How can a small protein grip a surface where flexible methionines, rigid prolines and aromatic rings lie beside charged side chains? It has to shield the greasy groups from water without leaving the polar ones short of partners. That is the problem posed by this site on HybE, a [NiFe]-hydrogenase assembly chaperone from Betaproteobacteria.

Target sequence: MSVTEAVRQLAAAFERIAATRMAGLPMNNPALRVAAVGFRPWQDGHLVGVLITPWAINLVLLGEQQGRALHLAADRRRTWDFPSGSYDFMGGEEAECGVFQFCSLFSPVFEFADQAGAEATAGEIMTALFVDAASATDQREAARLCGNSVLQAPTNRRGFLRGLVGGIKA

The starting design, a minibinder of 76 residues, has no reliable placement on the target.

Starting sequence: HKTPEEEKQSKKNFETFKEKLKIYLKLMMEMKKHKKGSEEWNKLKIDFDKARKFIKDLLRKYPDEYYVPFVIPFAE

Predicted structure:
Amino acid sequence: MSVTEAVRQLAAAFERIAATRMAGLPMNNPALRVAAVGFRPWQDGHLVGVLITPWAINLVLLGEQQGRALHLAADRRRTWDFPSGSYDFMGGEEAECGVFQFCSLFSPVFEFADQAGAEATAGEIMTALFVDAASATDQREAARLCGNSVLQAPTNRRGFLRGLVGGIKA
Amino acid sequence: HKTPEEEKQSKKNFETFKEKLKIYLKLMMEMKKHKKGSEEWNKLKIDFDKARKFIKDLLRKYPDEYYVPFVIPFAE
């Protein structure tokens, strides 16, 4: 299955969920719609990118094919190492897109005024995800400017990615 | 496929889920008005934790129906 096909299946599955199980819930941001941003091949045939939904923005990891290598019991977590640091992922599964893992970045997403802003932030997140941790001094300074403390250890890399939005606020 | 009884229970659980999400969000917003650790914050946090626990228990019992809200309120 191609990268484009796998990402399309993921987005389609969540579009259906948005229209069904999540329809009418109070955490939905009506300015947002499902979008997959920045998905690309990553180690060992995995795909990684950001999935935007009206209720959450997640870093998502897909398997090359069946996703069986990524299967994770619902209450279990797995740490993955990216150039920017380590991130804890949880397991997910949907019949229409198979097995995936996810790292929550924003929930809820009311701070995003429109889809373009959410997609721009998602793109920035994917760029930052692959910036080498050896640039930690610049990243810590950016995190301090976004309100994140440098005393919050580098292991809080989810906080780093979330901090990109905080630094954009007026 | 679900039986008719299972389908009816699933719809009822979804309505309960929606009600608890409204309570959860309201408490979260109200807690933000108070300093963390204050008397007011601690009082609200009790009800917030109850709502969160109820939602987490529902997700654990019916993961296929609420799995998408693998949204952070349920990860803690």

All structures and binding changes here come from computation on predicted interfaces, not from measurement. Each candidate carries one or more swaps in the binder and is compared with the parent, the best design so far.

## Candidate 1

Problem: What does p.Asp64Asn do in a binder loop that has no assignable target contacts?

Solution: The swap is predicted to be harmless, and the parent stays. The binder still lacks a clear placement, so removing this negative charge seems insufficient to settle it.

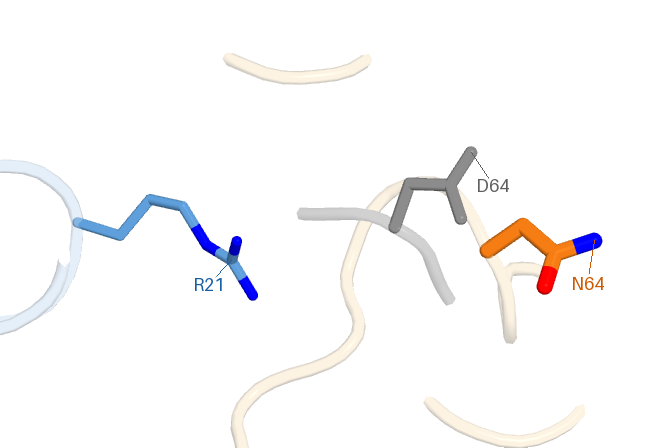
The p.Asp64Asn swap, with the old side chain in gray, the new one in orange and target Arg21 in blue. Only one of the repeated predictions is pictured each time, with dashes for its possible hydrogen bonds; the description keeps to bonds found in a majority of the models.

## Candidate 2

Problem: Binder Glu65 lies in a loop and Phe70 in helix 3, neither with a defined partner. How does p.Glu65Gly + p.Phe70Ile fare?

Solution: Predicted affinity falls, and the pair is dropped. The binder's position remains uncertain, so no contacts explain the loss.

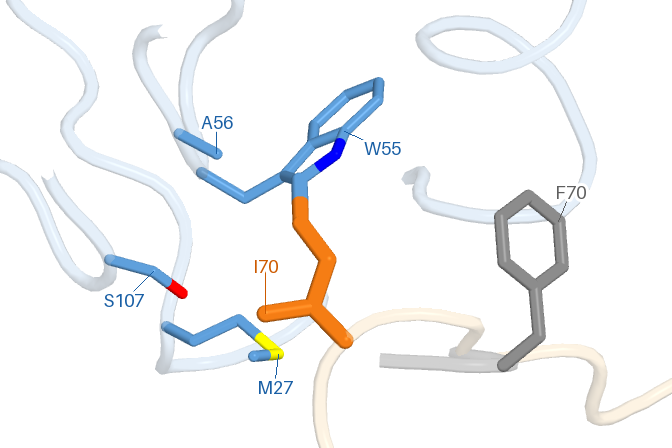
The p.Phe70Ile swap with target Met27, Trp55, Ala56 and Ser107.

## Candidate 3

Problem: What follows from p.Phe70Tyr + p.Phe74Leu, which replaces two helix 3 rings that have no established contacts?

Solution: The modelled interface improves, and this becomes the parent. Binder Tyr70 rests against target Phe14, Gly92, Glu94, Phe100 and Phe102, and hydrogen bonds to Glu94 and the backbone of Glu93. Binder Leu74 finds no lasting partner. Tyrosine plausibly suits an aromatic patch with a polar rim, though neither swap is tested alone.

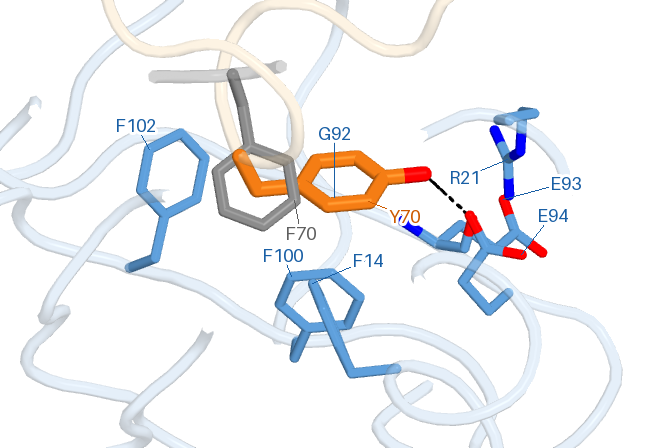
The p.Phe70Tyr swap with target residues including Phe14, Glu93, Glu94, Phe100 and Phe102.

## Candidate 4

Problem: In helix 3, binder Val71 touches target Met22, while binder Pro73 meets target Ser104 and Ser107. What comes of p.Val71Phe + p.Pro73Trp?

Solution: This candidate is expected to be a weaker binder and is set aside. It no longer docks convincingly, perhaps because two large rings crowd spaces that hold compact side chains.

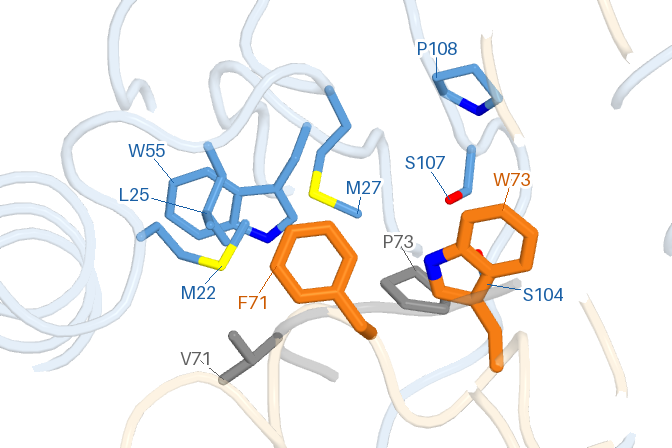
The p.Val71Phe + p.Pro73Trp swaps with target residues including Met22, Trp55, Ser104 and Ser107.

## Candidate 5

Problem: Binder Leu25 in helix 1 contacts target Met27 and Pro108, and the binder's loop residue Tyr67 grazes target Arg21. What does p.Leu25Met + p.Tyr67Asn change?

Solution: Predicted affinity holds about level, and the parent is kept. Binder Met25 retains both partners and adds target Phe110, while binder Asn67 has no consistent contact. Elsewhere, binder Val71 gains target Arg21, binder Ile72 loses target Met27, and binder Pro73 trades target Ser104 for Trp55. These gains and losses may cancel.

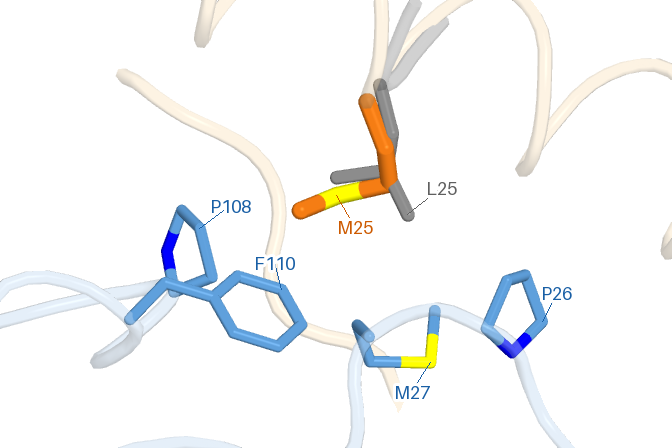
The p.Leu25Met swap with target Pro26, Met27, Pro108 and Phe110.

## Candidate 6

Problem: Binder Phe14 in helix 1 leans on target Leu25, and binder Val71 on target Met22. How does p.Phe14Glu + p.Val71Asn compare?

Solution: The pair is predicted to be harmful and is not kept. No dependable binding arrangement remains. Both swaps offer polar groups to greasy partners, which probably makes burial costly.

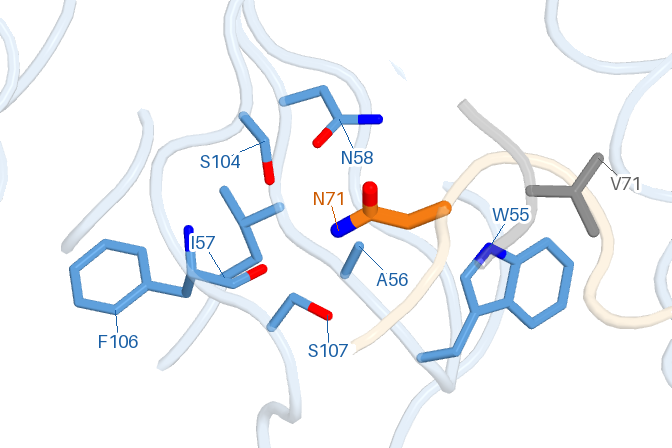
The p.Val71Asn swap with target residues including Trp55, Asn58, Ser104 and Phe106.

## Candidate 7

Problem: In helix 1, binder Leu21 covers target Pro26 and Met27, and binder Lys22 lies against that same proline. What happens with p.Leu21Lys + p.Lys22Arg?

Solution: Predicted affinity falls steeply, so the parent stands. The binder loses its defined placement. Burying a charge at position 21 is a likelier cause than the conservative change beside it, but the two are not separated.

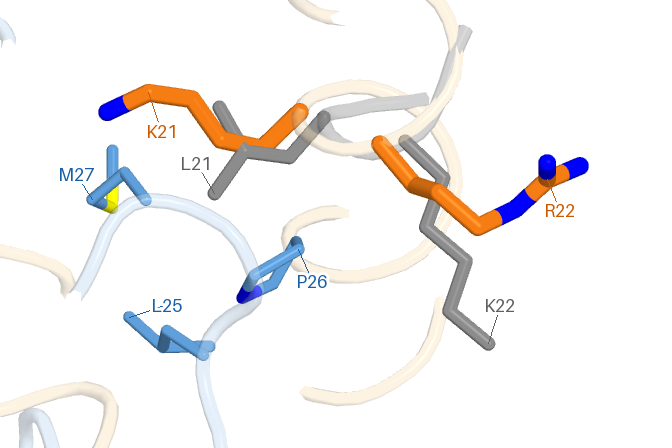
The p.Leu21Lys + p.Lys22Arg swaps with target Leu25, Pro26 and Met27.

## Candidate 8

Problem: What is the effect of p.Lys22Met + p.Glu65Gln, where binder Lys22 meets target Pro26 and binder Glu65 brushes target Arg21?

Solution: The modelled interface is about as good as before, and the parent remains. Both new residues keep the old contacts, suggesting that neither charge is essential and that methionine can stand in for lysine's hydrocarbon stem.

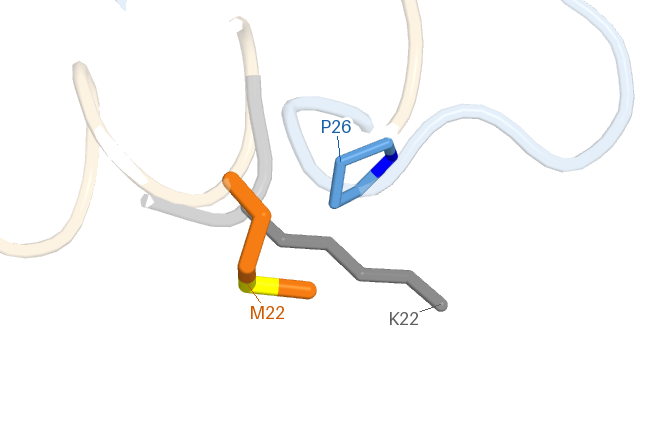
The p.Lys22Met swap with target Pro26.

## Candidate 9

Problem: Binder Leu21 and Leu25 together span target Pro26, Met27 and Pro108. Where does p.Leu21Gln + p.Leu25Tyr lead?

Solution: The modelled interface deteriorates, and both swaps are discarded. The binder cannot be placed with confidence. Glutamine's polarity, tyrosine's bulk or both may disturb this nonpolar face.

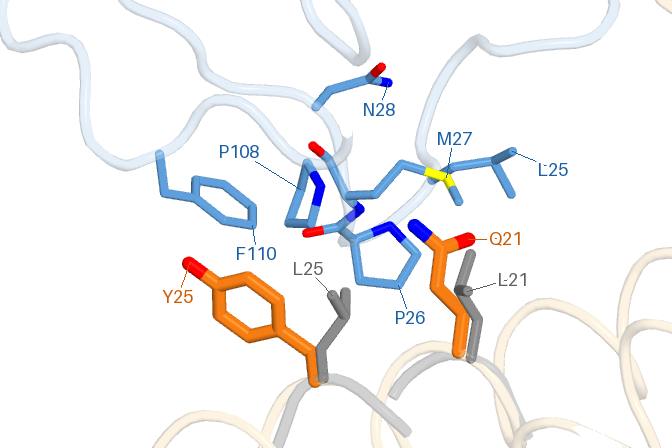
The p.Leu21Gln + p.Leu25Tyr swaps with target residues including Pro26, Met27, Pro108 and Phe110.

## Candidate 10

Problem: Binder Phe14 contacts target Leu25, while the binder's loop residue Tyr66 has no regular partner. What does p.Phe14Leu + p.Tyr66Gly do?

Solution: Predicted affinity rises, making this the parent. Binder Leu14 only skims target Leu25, but binder Gly66 forms a backbone hydrogen bond to target Arg21. Binder Tyr67 gains a hydrogen bond to that arginine's backbone, and binder Pro73 loses target Ser104. Glycine's flexibility may let the loop approach the arginine, although either swap could contribute.

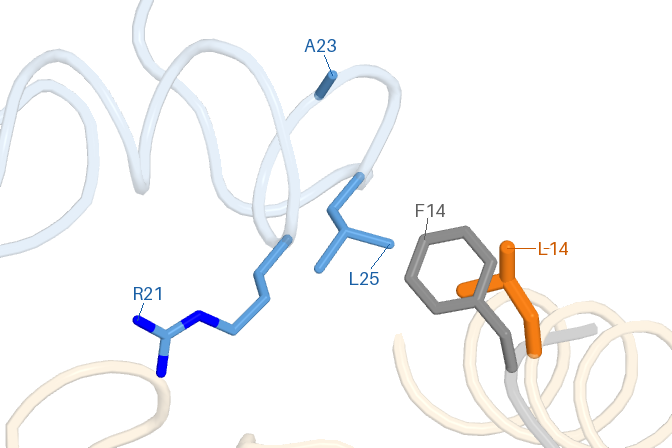
The p.Phe14Leu swap with target Arg21, Ala23 and Leu25.

## Candidate 11

Problem: Binder Pro73 sits against target Ser107 and makes a backbone hydrogen bond to it. How does p.Pro73Leu fare?

Solution: A weaker binder is expected, so proline stays. The binder moves, leaving its Leu73 in faint contact with target Met90. Binder Phe17 loses target Leu25, and binder Tyr67 lets go of target Arg21. Proline's compact, rigid ring probably helps position this segment.

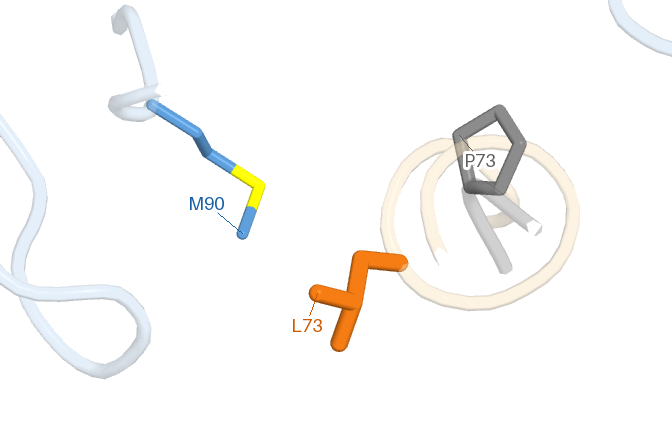
The p.Pro73Leu swap with target Met90.

## Candidate 12

Problem: Binder Met28 in helix 1 touches target Pro108, and binder Tyr67 holds target Arg21 through packing and a hydrogen bond. What results from p.Met28Phe + p.Tyr67Asp?

Solution: The combination is predicted to be very harmful and is rejected. No clear docking survives. Aspartate might seem a natural partner for arginine, but it lacks tyrosine's reach, and a stiff ring at position 28 may also fit poorly.

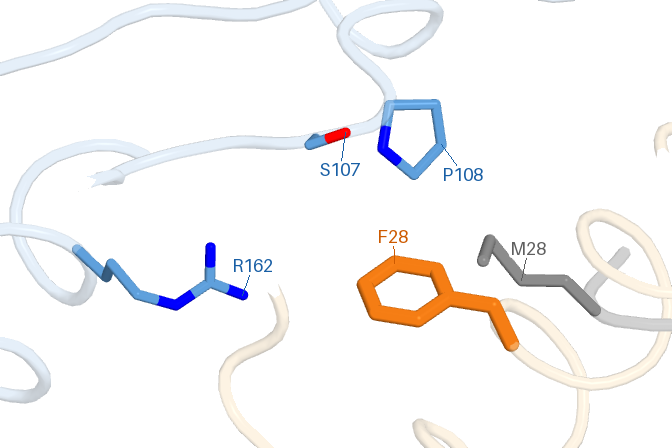
The p.Met28Phe swap with target Ser107, Pro108 and Arg162.

## Candidate 13

Problem: Binder Leu25 now contacts target Pro26, Met27 and Pro108. What does p.Leu25Val change?

Solution: Predicted affinity falls, and leucine is retained. Binder Val25 keeps target Pro26 and Met27 but exchanges Pro108 for Phe110. Binder Pro73 gains target Trp55, while binder Phe17 loses target Leu25 and binder Tyr67 loses its hydrogen bond. Since methionine is tolerated here, valine may simply be too short.

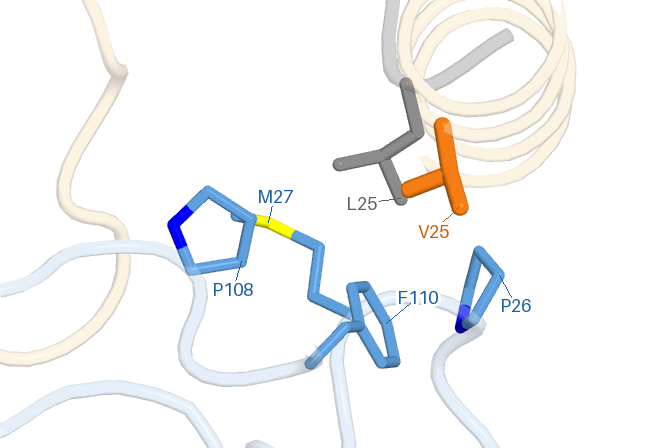
The p.Leu25Val swap with target Pro26, Met27, Pro108 and Phe110.

## Candidate 14

Problem: With binder Lys22 lying against target Pro26, what comes of p.Lys22Leu?

Solution: The swap is predicted to be harmful and is left behind. Leucine touches the same proline, so the contacts do not explain the result. An unbranched chain, as in lysine or methionine, may fit more easily.

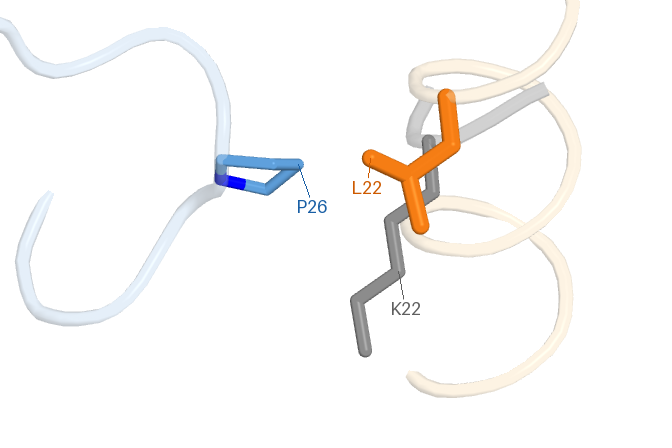
The p.Lys22Leu swap with target Pro26.

## Candidate 15

Problem: Binder Phe17 in helix 1 rests on target Leu25. What happens with p.Phe17Leu?

Solution: The modelled interface improves greatly, and this becomes the parent. Binder Leu17 makes only glancing contact with target Leu25, but the binder resettles, and its Tyr70 gains target Ile17, Met22 and Trp55. Binder Tyr67 releases target Arg21, and binder Pro69 leaves target Met90. The smaller side chain apparently allows a better fit elsewhere that outweighs these losses.

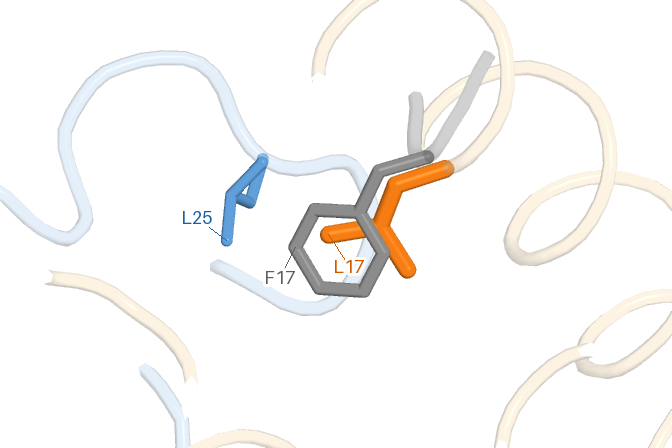
The p.Phe17Leu swap with target Leu25.

## Candidate 16

Problem: Binder Gly66 has a backbone hydrogen bond to target Arg21, and binder Val71 nestles against target Met22 and Met27. How does p.Gly66Leu + p.Val71Glu compare?

Solution: It is expected to be a much weaker binder, and the parent holds. In a shifted complex, binder Leu66 has no stable partner, while binder Glu71 meets target Ala56 and Ser104 and hydrogen bonds to Asn58. Binder Tyr67 picks up target Ile17, Arg21 and Met22, but binder Tyr70 loses target Ile17, Met22 and Trp55. A less flexible loop, a charge facing the methionines or both could be responsible.

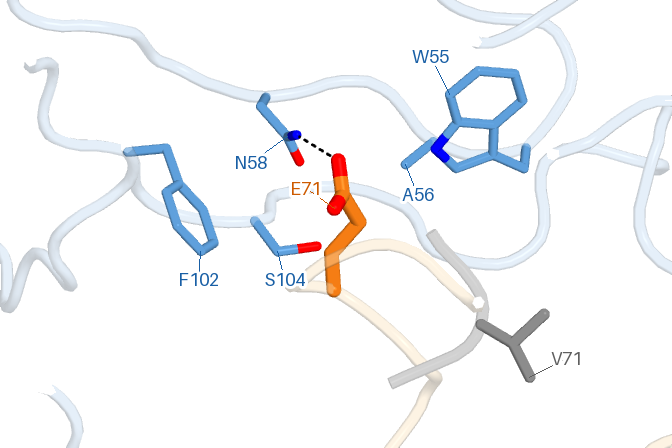
The p.Val71Glu swap with target Trp55, Ala56, Asn58, Phe102 and Ser104.

## Candidate 17

Problem: Binder Trp41 and Ala51 in helix 2 make no sustained contact with the target. What follows from p.Trp41Tyr + p.Ala51Thr?

Solution: The modelled interface deteriorates, and the parent is unchanged. Neither new residue engages the target, yet the binder shifts. Its Tyr70 loses target Ile17, Met22 and Trp55, its Tyr67 regains target Arg21, and its Pro69 meets target Met90 and Phe102. The effect is presumably indirect, perhaps through the binder's own fold.

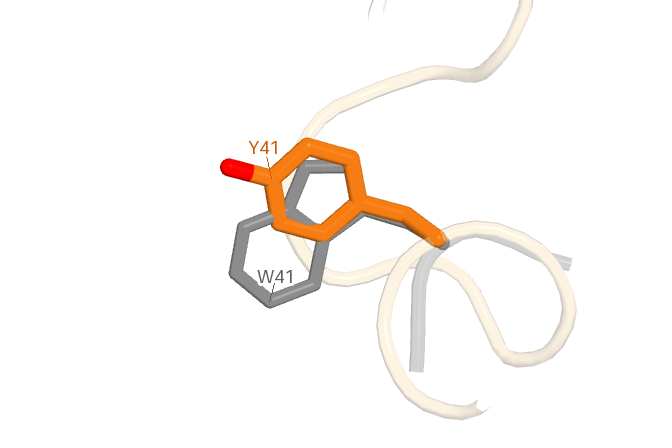
The p.Trp41Tyr swap, with no target residue near enough to draw.

## The resulting design

Candidate 15 is the best overall, carrying p.Phe14Leu + p.Phe17Leu + p.Tyr66Gly + p.Phe70Tyr + p.Phe74Leu. Its interface is modelled with confidence, and its predicted affinity is far above that of the starting design.

Final sequence: HKTPEEEKQSKKNLETLKEKLKIYLKLMMEMKKHKKGSEEWNKLKIDFDKARKFIKDLLRKYPDEGYVPYVIPLAE

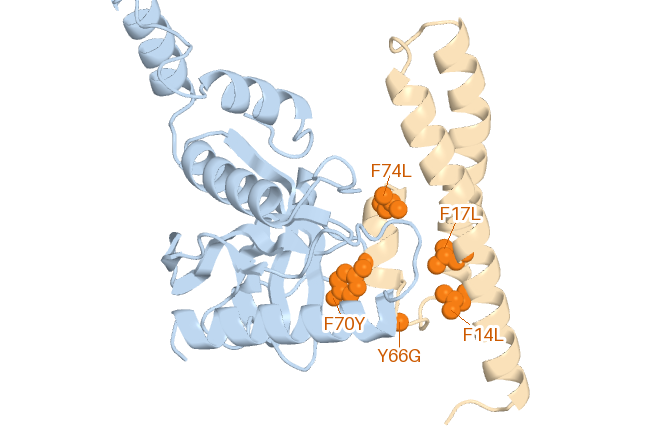
The whole final complex, with the target pale blue, the binder pale orange and side chains that differ from the start as orange spheres.

The predictions favor a mostly nonpolar interface in two parts. On helix 1, binder Leu21, Leu25 and Met28 cover the target's loop residues Pro26, Met27, Pro108 and Phe110, while binder Lys18 and Lys22 lie against target Leu25 and Pro26. Leucine or methionine suits binder position 25, an unbranched chain seems to suit 22, and leucine is strongly preferred to phenylalanine at 17.

On helix 3, the favored binder Tyr70 sets its ring among target Phe14, Ile17, Met22 and Trp55 and hydrogen bonds to Glu94. Binder Val71 supplies a compact greasy group for target Met22 and Met27, binder Pro73 meets target Phe102, and binder Leu74 reaches target Met27 and Pro108. In the preceding loop, binder Gly66 offers its backbone to target Arg21.

The predictions disfavor valine at binder position 25 and leucine at 22 or 73. With less certainty, because those swaps come in pairs, they also argue against polar or charged groups at 21 and 71, large rings at 25, 28, 71 and 73, and treating helix 2 as free to change just because it lies outside the interface.